Mutating an antibody Fv against a ribonuclease P protein

The target was the ribonuclease P protein component from a Planctomycetota bacterium. All the structures and binding effects here came out of a prediction model, and none was measured at the bench.

Target: MTSETTNQCLPRNVQLRSKRDYADVYANGVRVRGKYMRIVAAPTTKEVGARMGLSVGRKFESSAVSRNRVRRVLREAFRLQRHQLPALDLILIPNARGRSYRTPIIEDELLQLCADAWSKIEQG

Starting Fv: VH: EVQLQQSGPELEKPGASVKISCKASGYTKKNYFMNWVKQSNGKSLEWIGNINTKIGYTSYNQKFKGRATLTVDKSSSTAYMQLKSLTSEDSAVYYCARSPNFEFGFDYWGQGTTLTVSS VL: DIQMTQSPASLSASVGETVTITCRASKNIYEYLAWYQQKQGKSPQLLVYNADKLAEGVPSRFSGSGSGTQFSLKINSLQPEDFGSYYCQHGSTELLTFGGGTKLEIK

Heavy and light chain residues are marked H: and L:, numbered sequentially along each chain. Residues without a prefix belong to the target.

The starting heavy chain gathered around H83 and Q84 at the end of one helix, while CDR-H2 lay along another, from D108 to W118. Framework residue H:K65 formed a salt bridge with E122. The light chain covered two loops, at E47–V48 and L85–A87. Each round was compared with the parent, meaning the best design up to that point.

Round 1. Introducing H:N31I was predicted to leave binding intact. This CDR-H1 position rested against Q84 as either asparagine or isoleucine, which suggests the contact did not need an amide. The parent kept its asparagine.

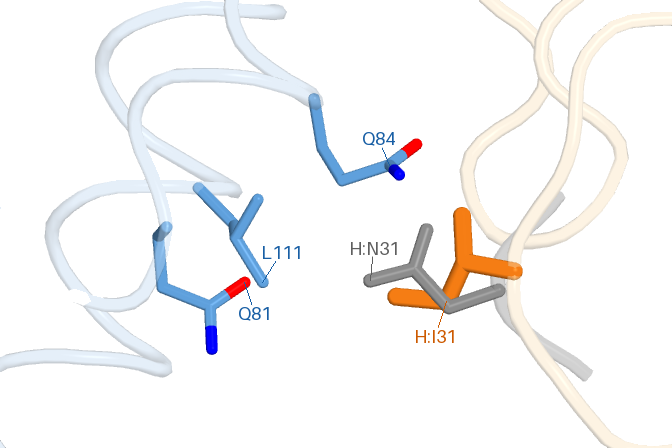
H:N31I near Q81, Q84 and L111, with the old side chain in gray, the new one in orange and target residues in blue. In every panel, a dashed line is a polar contact in that particular model; the text counts only contacts that most of the models share.

Round 2. The H:I55Q variant's predicted affinity decreased. In CDR-H2, isoleucine had covered both L111 and A115, but glutamine held only L111, and the neighboring salt bridge from H:K54 to D108 disappeared. A polar amide was probably a poor match for this hydrophobic stretch of helix. The mutation was dropped.

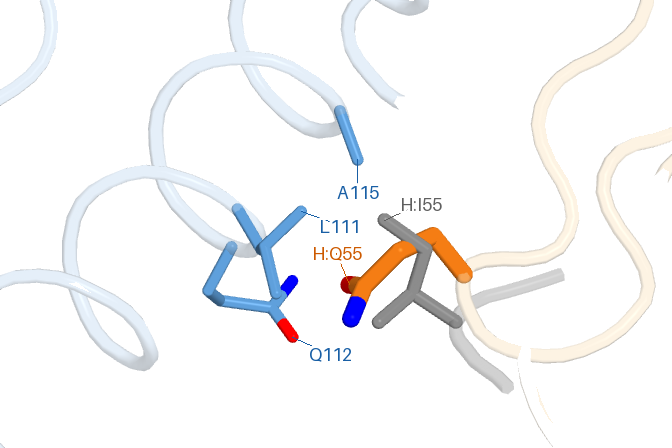
H:I55Q beside L111, Q112 and A115.

Round 3. With L:Y30F and L:T93M on board, affinity was expected to fall. Phenylalanine in CDR-L1 preserved the contacts with E47 and V48. In CDR-L3, methionine gave up threonine's hydrogen bond to the L85 backbone and merely grazed G49 and L85–A87, while L:E94 lost contact with W118. The visible losses pointed toward methionine, but neither mutation was tested alone. Both were discarded.

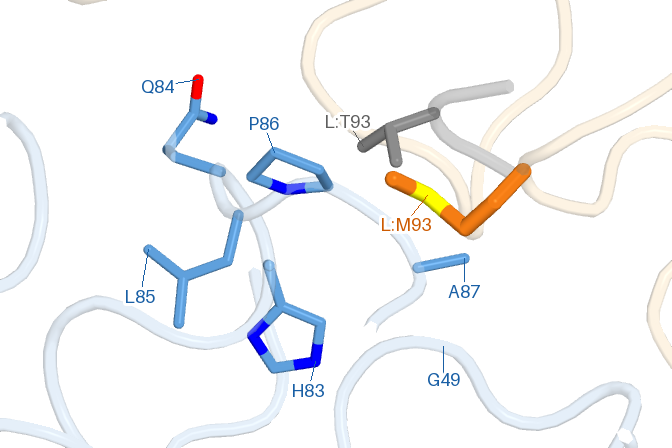
L:T93M with G49 and the stretch from H83 to A87.

Round 4. L:I29K appeared severely detrimental to predicted binding. The isoleucine had only brushed E47, and the lysine variant could not be placed reliably on the target. So faint a contact does not explain the drop. This CDR-L1 position often points inward to support the loop, so a charge there may have disturbed its shape. Isoleucine stayed.

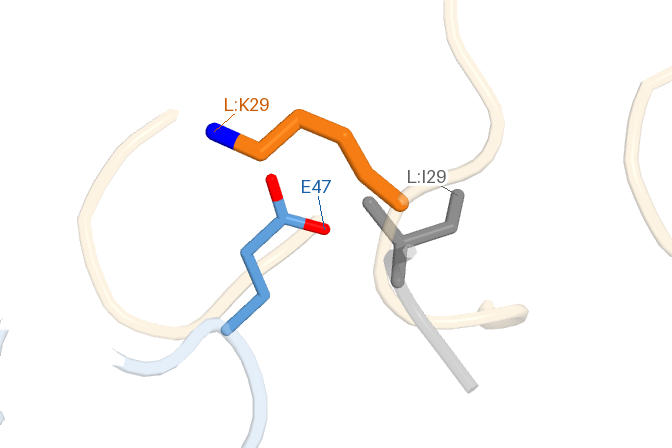
L:I29K near E47.

Round 5. The L:E94V variant showed greatly reduced binding in the model. Glutamate, in CDR-L3, had lain against P86, A87 and W118 and hydrogen-bonded to the A87 backbone. With valine, no trustworthy binding arrangement emerged. A branched, purely nonpolar side chain may have suited neither the loop's shape nor the nearby target backbone. It was not kept.

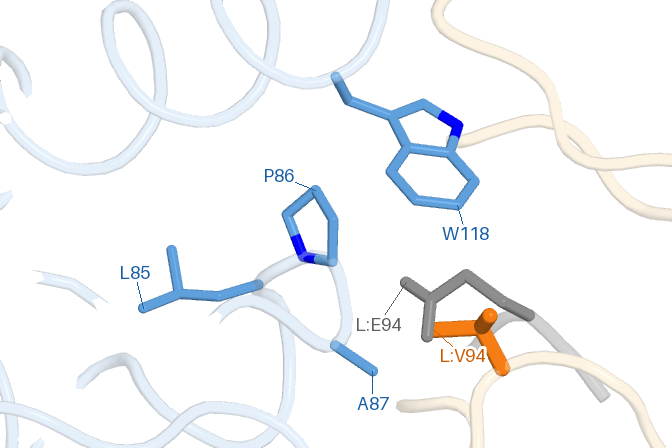
L:E94V laid onto the parent's pose, with L85, P86, A87 and W118.

Round 6. Checked in silico, L:E94R looked like an upgrade. Arginine gave up glutamate's contacts for a light touch on P43 and A87. Next door, L:T93 lost its hydrogen bond to L85, while L:S92 gained one to the E47 backbone. Arginine's own contacts hardly accounted for the gain, which may have come from CDR-L3 settling toward the acidic E47 loop. This became the parent.

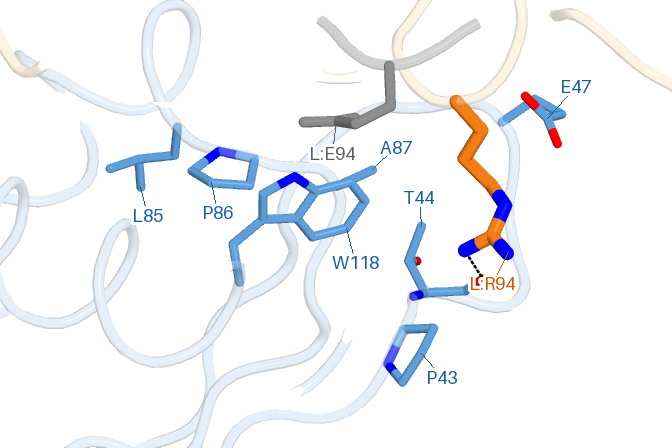
L:E94R among P43, T44, E47, L85–A87 and W118.

Round 7. Introducing H:I55V was predicted to raise binding. Although one carbon smaller, valine retained L111 and A115 and added Q112. Taken with the glutamine result, this suggested that a compact hydrophobic side chain sat most comfortably against the helix. The new parent carried both H:I55V and L:E94R.

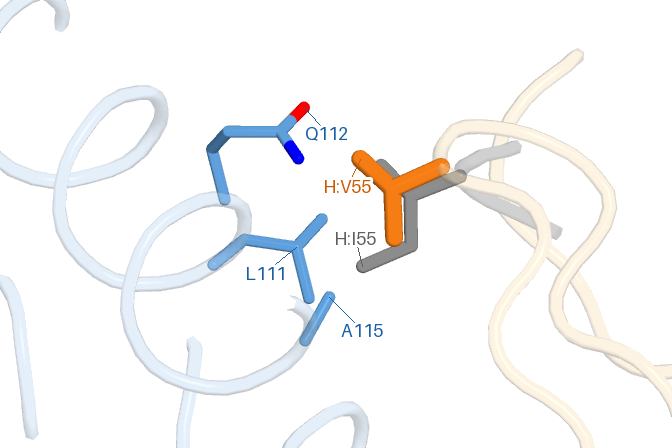
H:I55V beside L111, Q112 and A115.

Round 8. The H:P100E variant's computed affinity decreased. This CDR-H3 position hydrogen-bonded to Q84 through its backbone both before and after, so the contacts offered no explanation. Proline's rigidity may have helped shape the loop, or the added charge may have been unwelcome. Proline was retained.

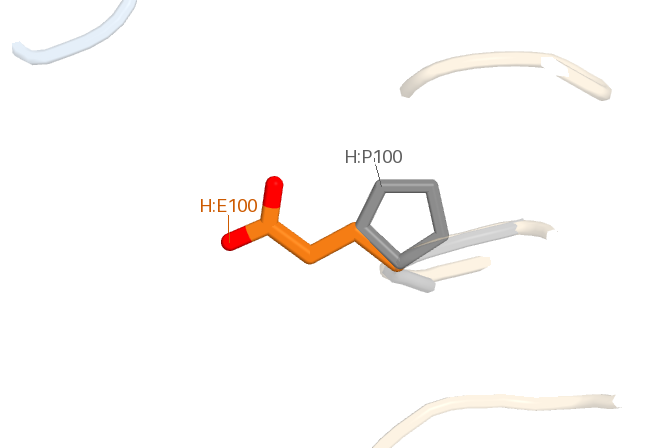
H:P100E, with no target residue close enough to be drawn.

Round 9. Should the binder carry L:R94S, its affinity was expected to hold steady. In this parent, arginine leaned on W118; serine did likewise and added a hydrogen bond to the A87 backbone. Positive charge therefore seemed dispensable. Glutamate, arginine and serine can all hydrogen-bond through their side chains, perhaps the property valine lacked. Arginine stayed.

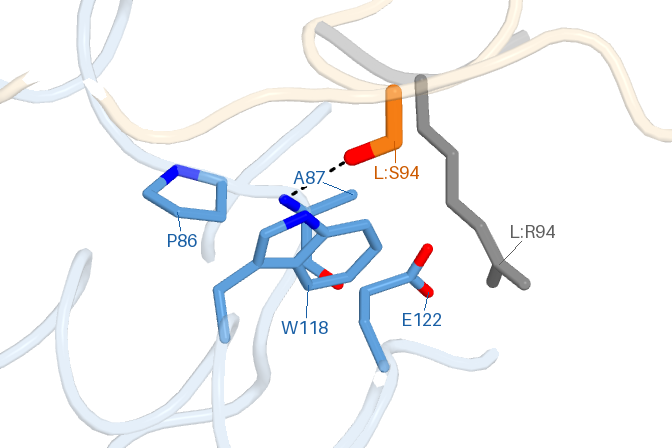
L:R94S with P86, A87, W118 and E122.

Round 10. L:T93V appeared inconsequential for predicted binding. Threonine by now only skimmed A87, whereas the similarly shaped valine sat against both G49 and A87. The hydroxyl was apparently expendable, but the closer packing brought no clear benefit, and the parent was unchanged.

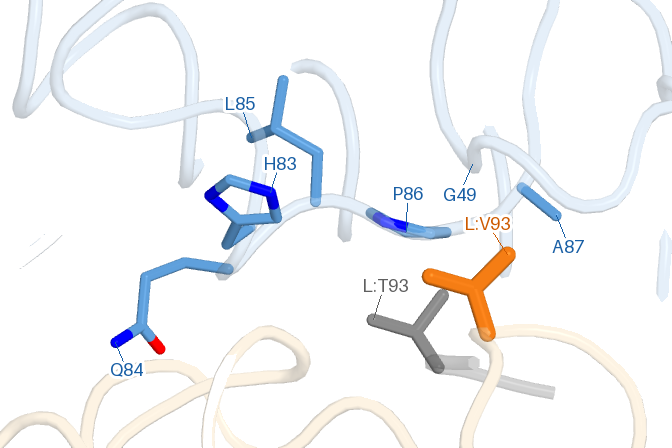
L:T93V with G49 and residues H83 through A87.

Round 11. The variant combining H:Y57D and L:Y32D showed sharply reduced modelled binding. H:Y57, in CDR-H2, had spanned P86, A115 and W118 while hydrogen-bonding to the Q84 backbone. L:Y32, in CDR-L1, had contacted V48 and hydrogen-bonded to H83. With two aspartates, the model found no dependable fit. Short, charged side chains probably could not replace rings on these largely nonpolar surfaces, though the blame could not be divided. Both tyrosines stayed.

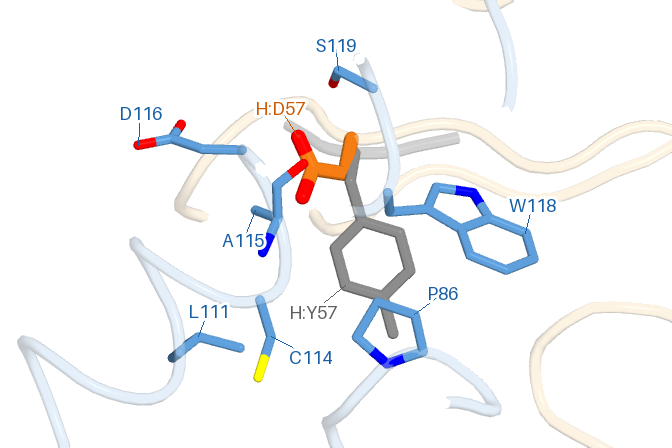
H:Y57D laid onto the parent's pose, facing P86, L111, A115 and W118.

Round 12. Run in silico, H:F102W plus L:T93P came out as an upgrade. In CDR-H3, phenylalanine had engaged only H83, through packing and a backbone-to-backbone hydrogen bond. Tryptophan kept both, extended onto V48, G49 and Q84, and added hydrogen bonds to the H83 and L85 backbone. Proline settled against G49 and A87, while L:Y32 lost its V48 contact. The larger indole, with its NH donor, plausibly suited the space between these target segments, but its share could not be separated from proline's. Both entered the parent.

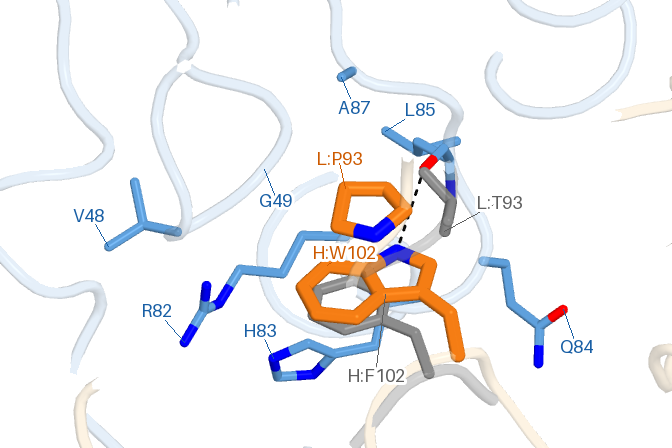
H:F102W and L:T93P with V48, G49, R82–L85 and A87.

Round 13. Introducing H:Y57V was predicted to lower binding. Valine still touched A115 and W118 but lost P86 and the hydrogen bond to the Q84 backbone. The backbone of H:T58 also lost its hydrogen bond to W118. Hydrophobicity alone seemed insufficient, since tyrosine's reach and hydroxyl had tied two parts of the target site together. Tyrosine remained.

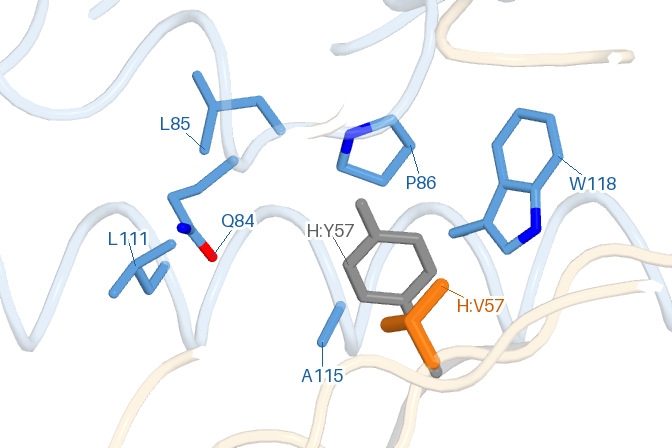
H:Y57V among Q84–P86, L111, A115 and W118.

Round 14. Predicted affinity decreased for the variant with L:Y30W and L:S92R. Tryptophan maintained the E47 and V48 contacts, and arginine turned serine's glancing touch on E47 into a salt bridge. H:W102 gained a hydrogen bond to the R82 backbone but lost V48, and framework residue L:I2 lost E47. Two larger side chains may have crowded this loop, outweighing the new bonds. Neither was tested separately or kept.

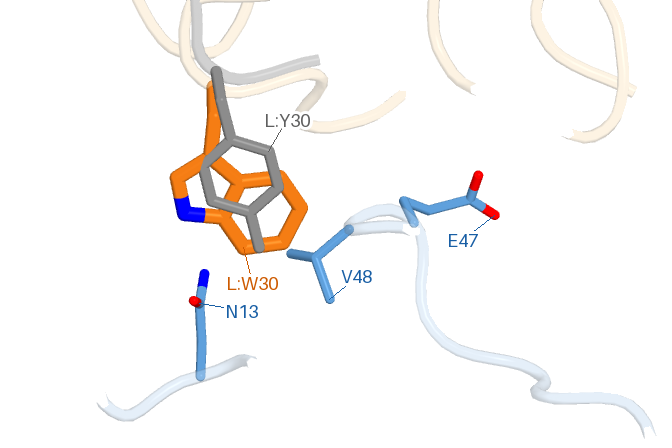
L:Y30W near N13, E47 and V48.

Round 15. With H:N52Q and L:L96S together, affinity was expected to hold steady. The longer amide in CDR-H2 still hydrogen-bonded to Q84, and L:96, in CDR-L3, made no lasting target contact in either form. H:W102 picked up a hydrogen bond to the R82 backbone, without evident benefit. The parent stood.

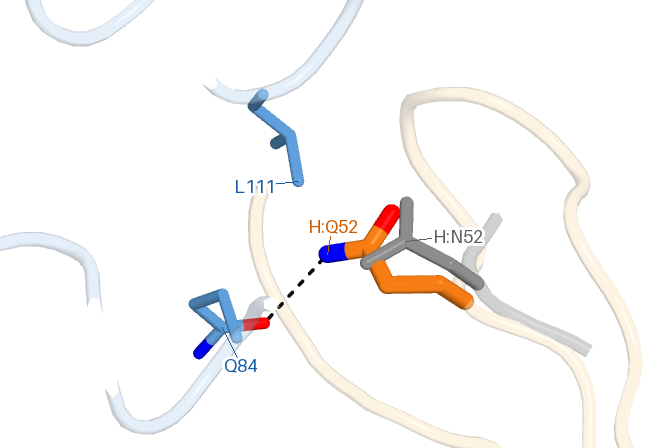
H:N52Q with Q84 and L111.

Round 16. H:F104S appeared to make no real difference to computed binding. This CDR-H3 phenylalanine had touched E4, T5 and T6 in the starting design, but had no consistent target contact in the current parent. Serine had none either, which probably explains why the ring was not missed. The mutation was not carried forward.

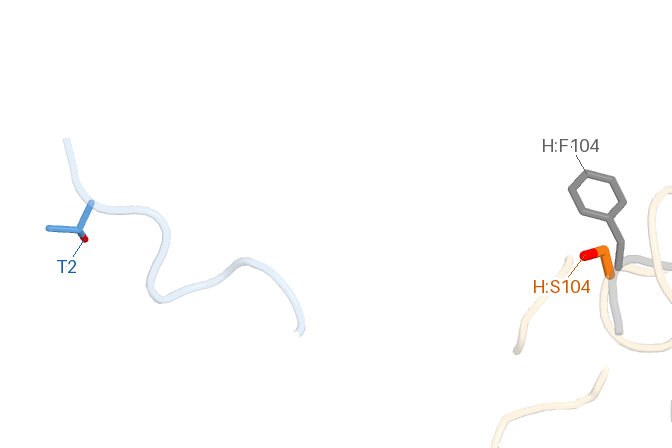
H:F104S near T2.

Round 17. The single H:N52Q variant showed essentially unchanged predicted binding. Glutamine again preserved the hydrogen bond to Q84, suggesting that either amide would serve. Set beside round 15, this also implied that L:L96S had contributed little. Asparagine stayed.

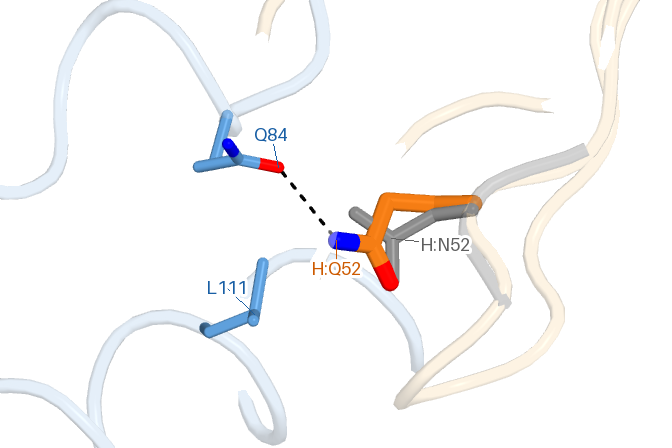
H:N52Q on its own, beside Q84 and L111.

The best design overall came from round 12 and carried H:I55V, H:F102W, L:T93P and L:E94R. It was predicted to bind far better than the start, with a confidently modelled interface. In that model, L:R94 contacted T45 and A87, hydrogen-bonded to the T45 backbone and formed a salt bridge with E47. Its partners had varied between models, so those details deserve some caution.

Final Fv: VH: EVQLQQSGPELEKPGASVKISCKASGYTKKNYFMNWVKQSNGKSLEWIGNINTKVGYTSYNQKFKGRATLTVDKSSSTAYMQLKSLTSEDSAVYYCARSPNWEFGFDYWGQGTTLTVSS VL: DIQMTQSPASLSASVGETVTITCRASKNIYEYLAWYQQKQGKSPQLLVYNADKLAEGVPSRFSGSGSGTQFSLKINSLQPEDFGSYYCQHGSPRLLTFGGGTKLEIK

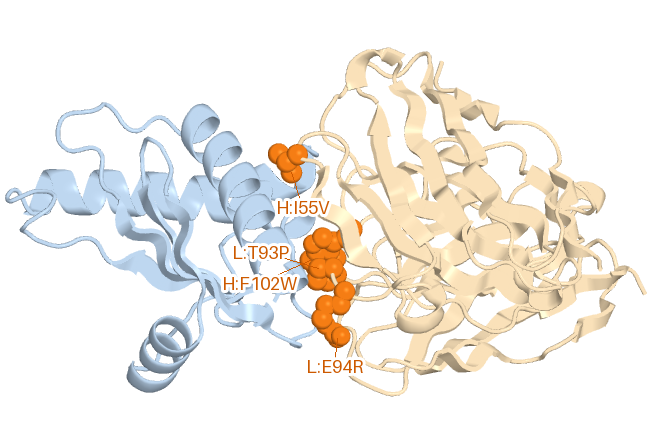
The whole final complex, with the target in pale blue, the binder in pale orange and side chains that differ from the start as orange spheres.

So what does this target want? The predictions favored a core around H83 and Q84, with proline at H:100, an amide at H:52 and tryptophan at H:102, the last supported only alongside proline at L:93. Along the L111–W118 helix, they favored a small hydrophobic side chain at H:55 and tyrosine at H:57, flanked by salt bridges from H:K54 to D108 and H:K65 to E122. On the light chain, they favored a polar residue at L:94, with arginine or serine ahead of glutamate, and tyrosine at L:30 remained against E47 and V48. H:31 and H:104 tolerated the substitutions tried.

The predictions argued against glutamine at H:55, valine at H:57 or L:94, glutamate at H:100 and lysine at L:29. They also disfavored three pairs: aspartates at H:57 and L:32, L:Y30F with L:T93M, and the bulkier L:Y30W with L:S92R, despite its added salt bridge.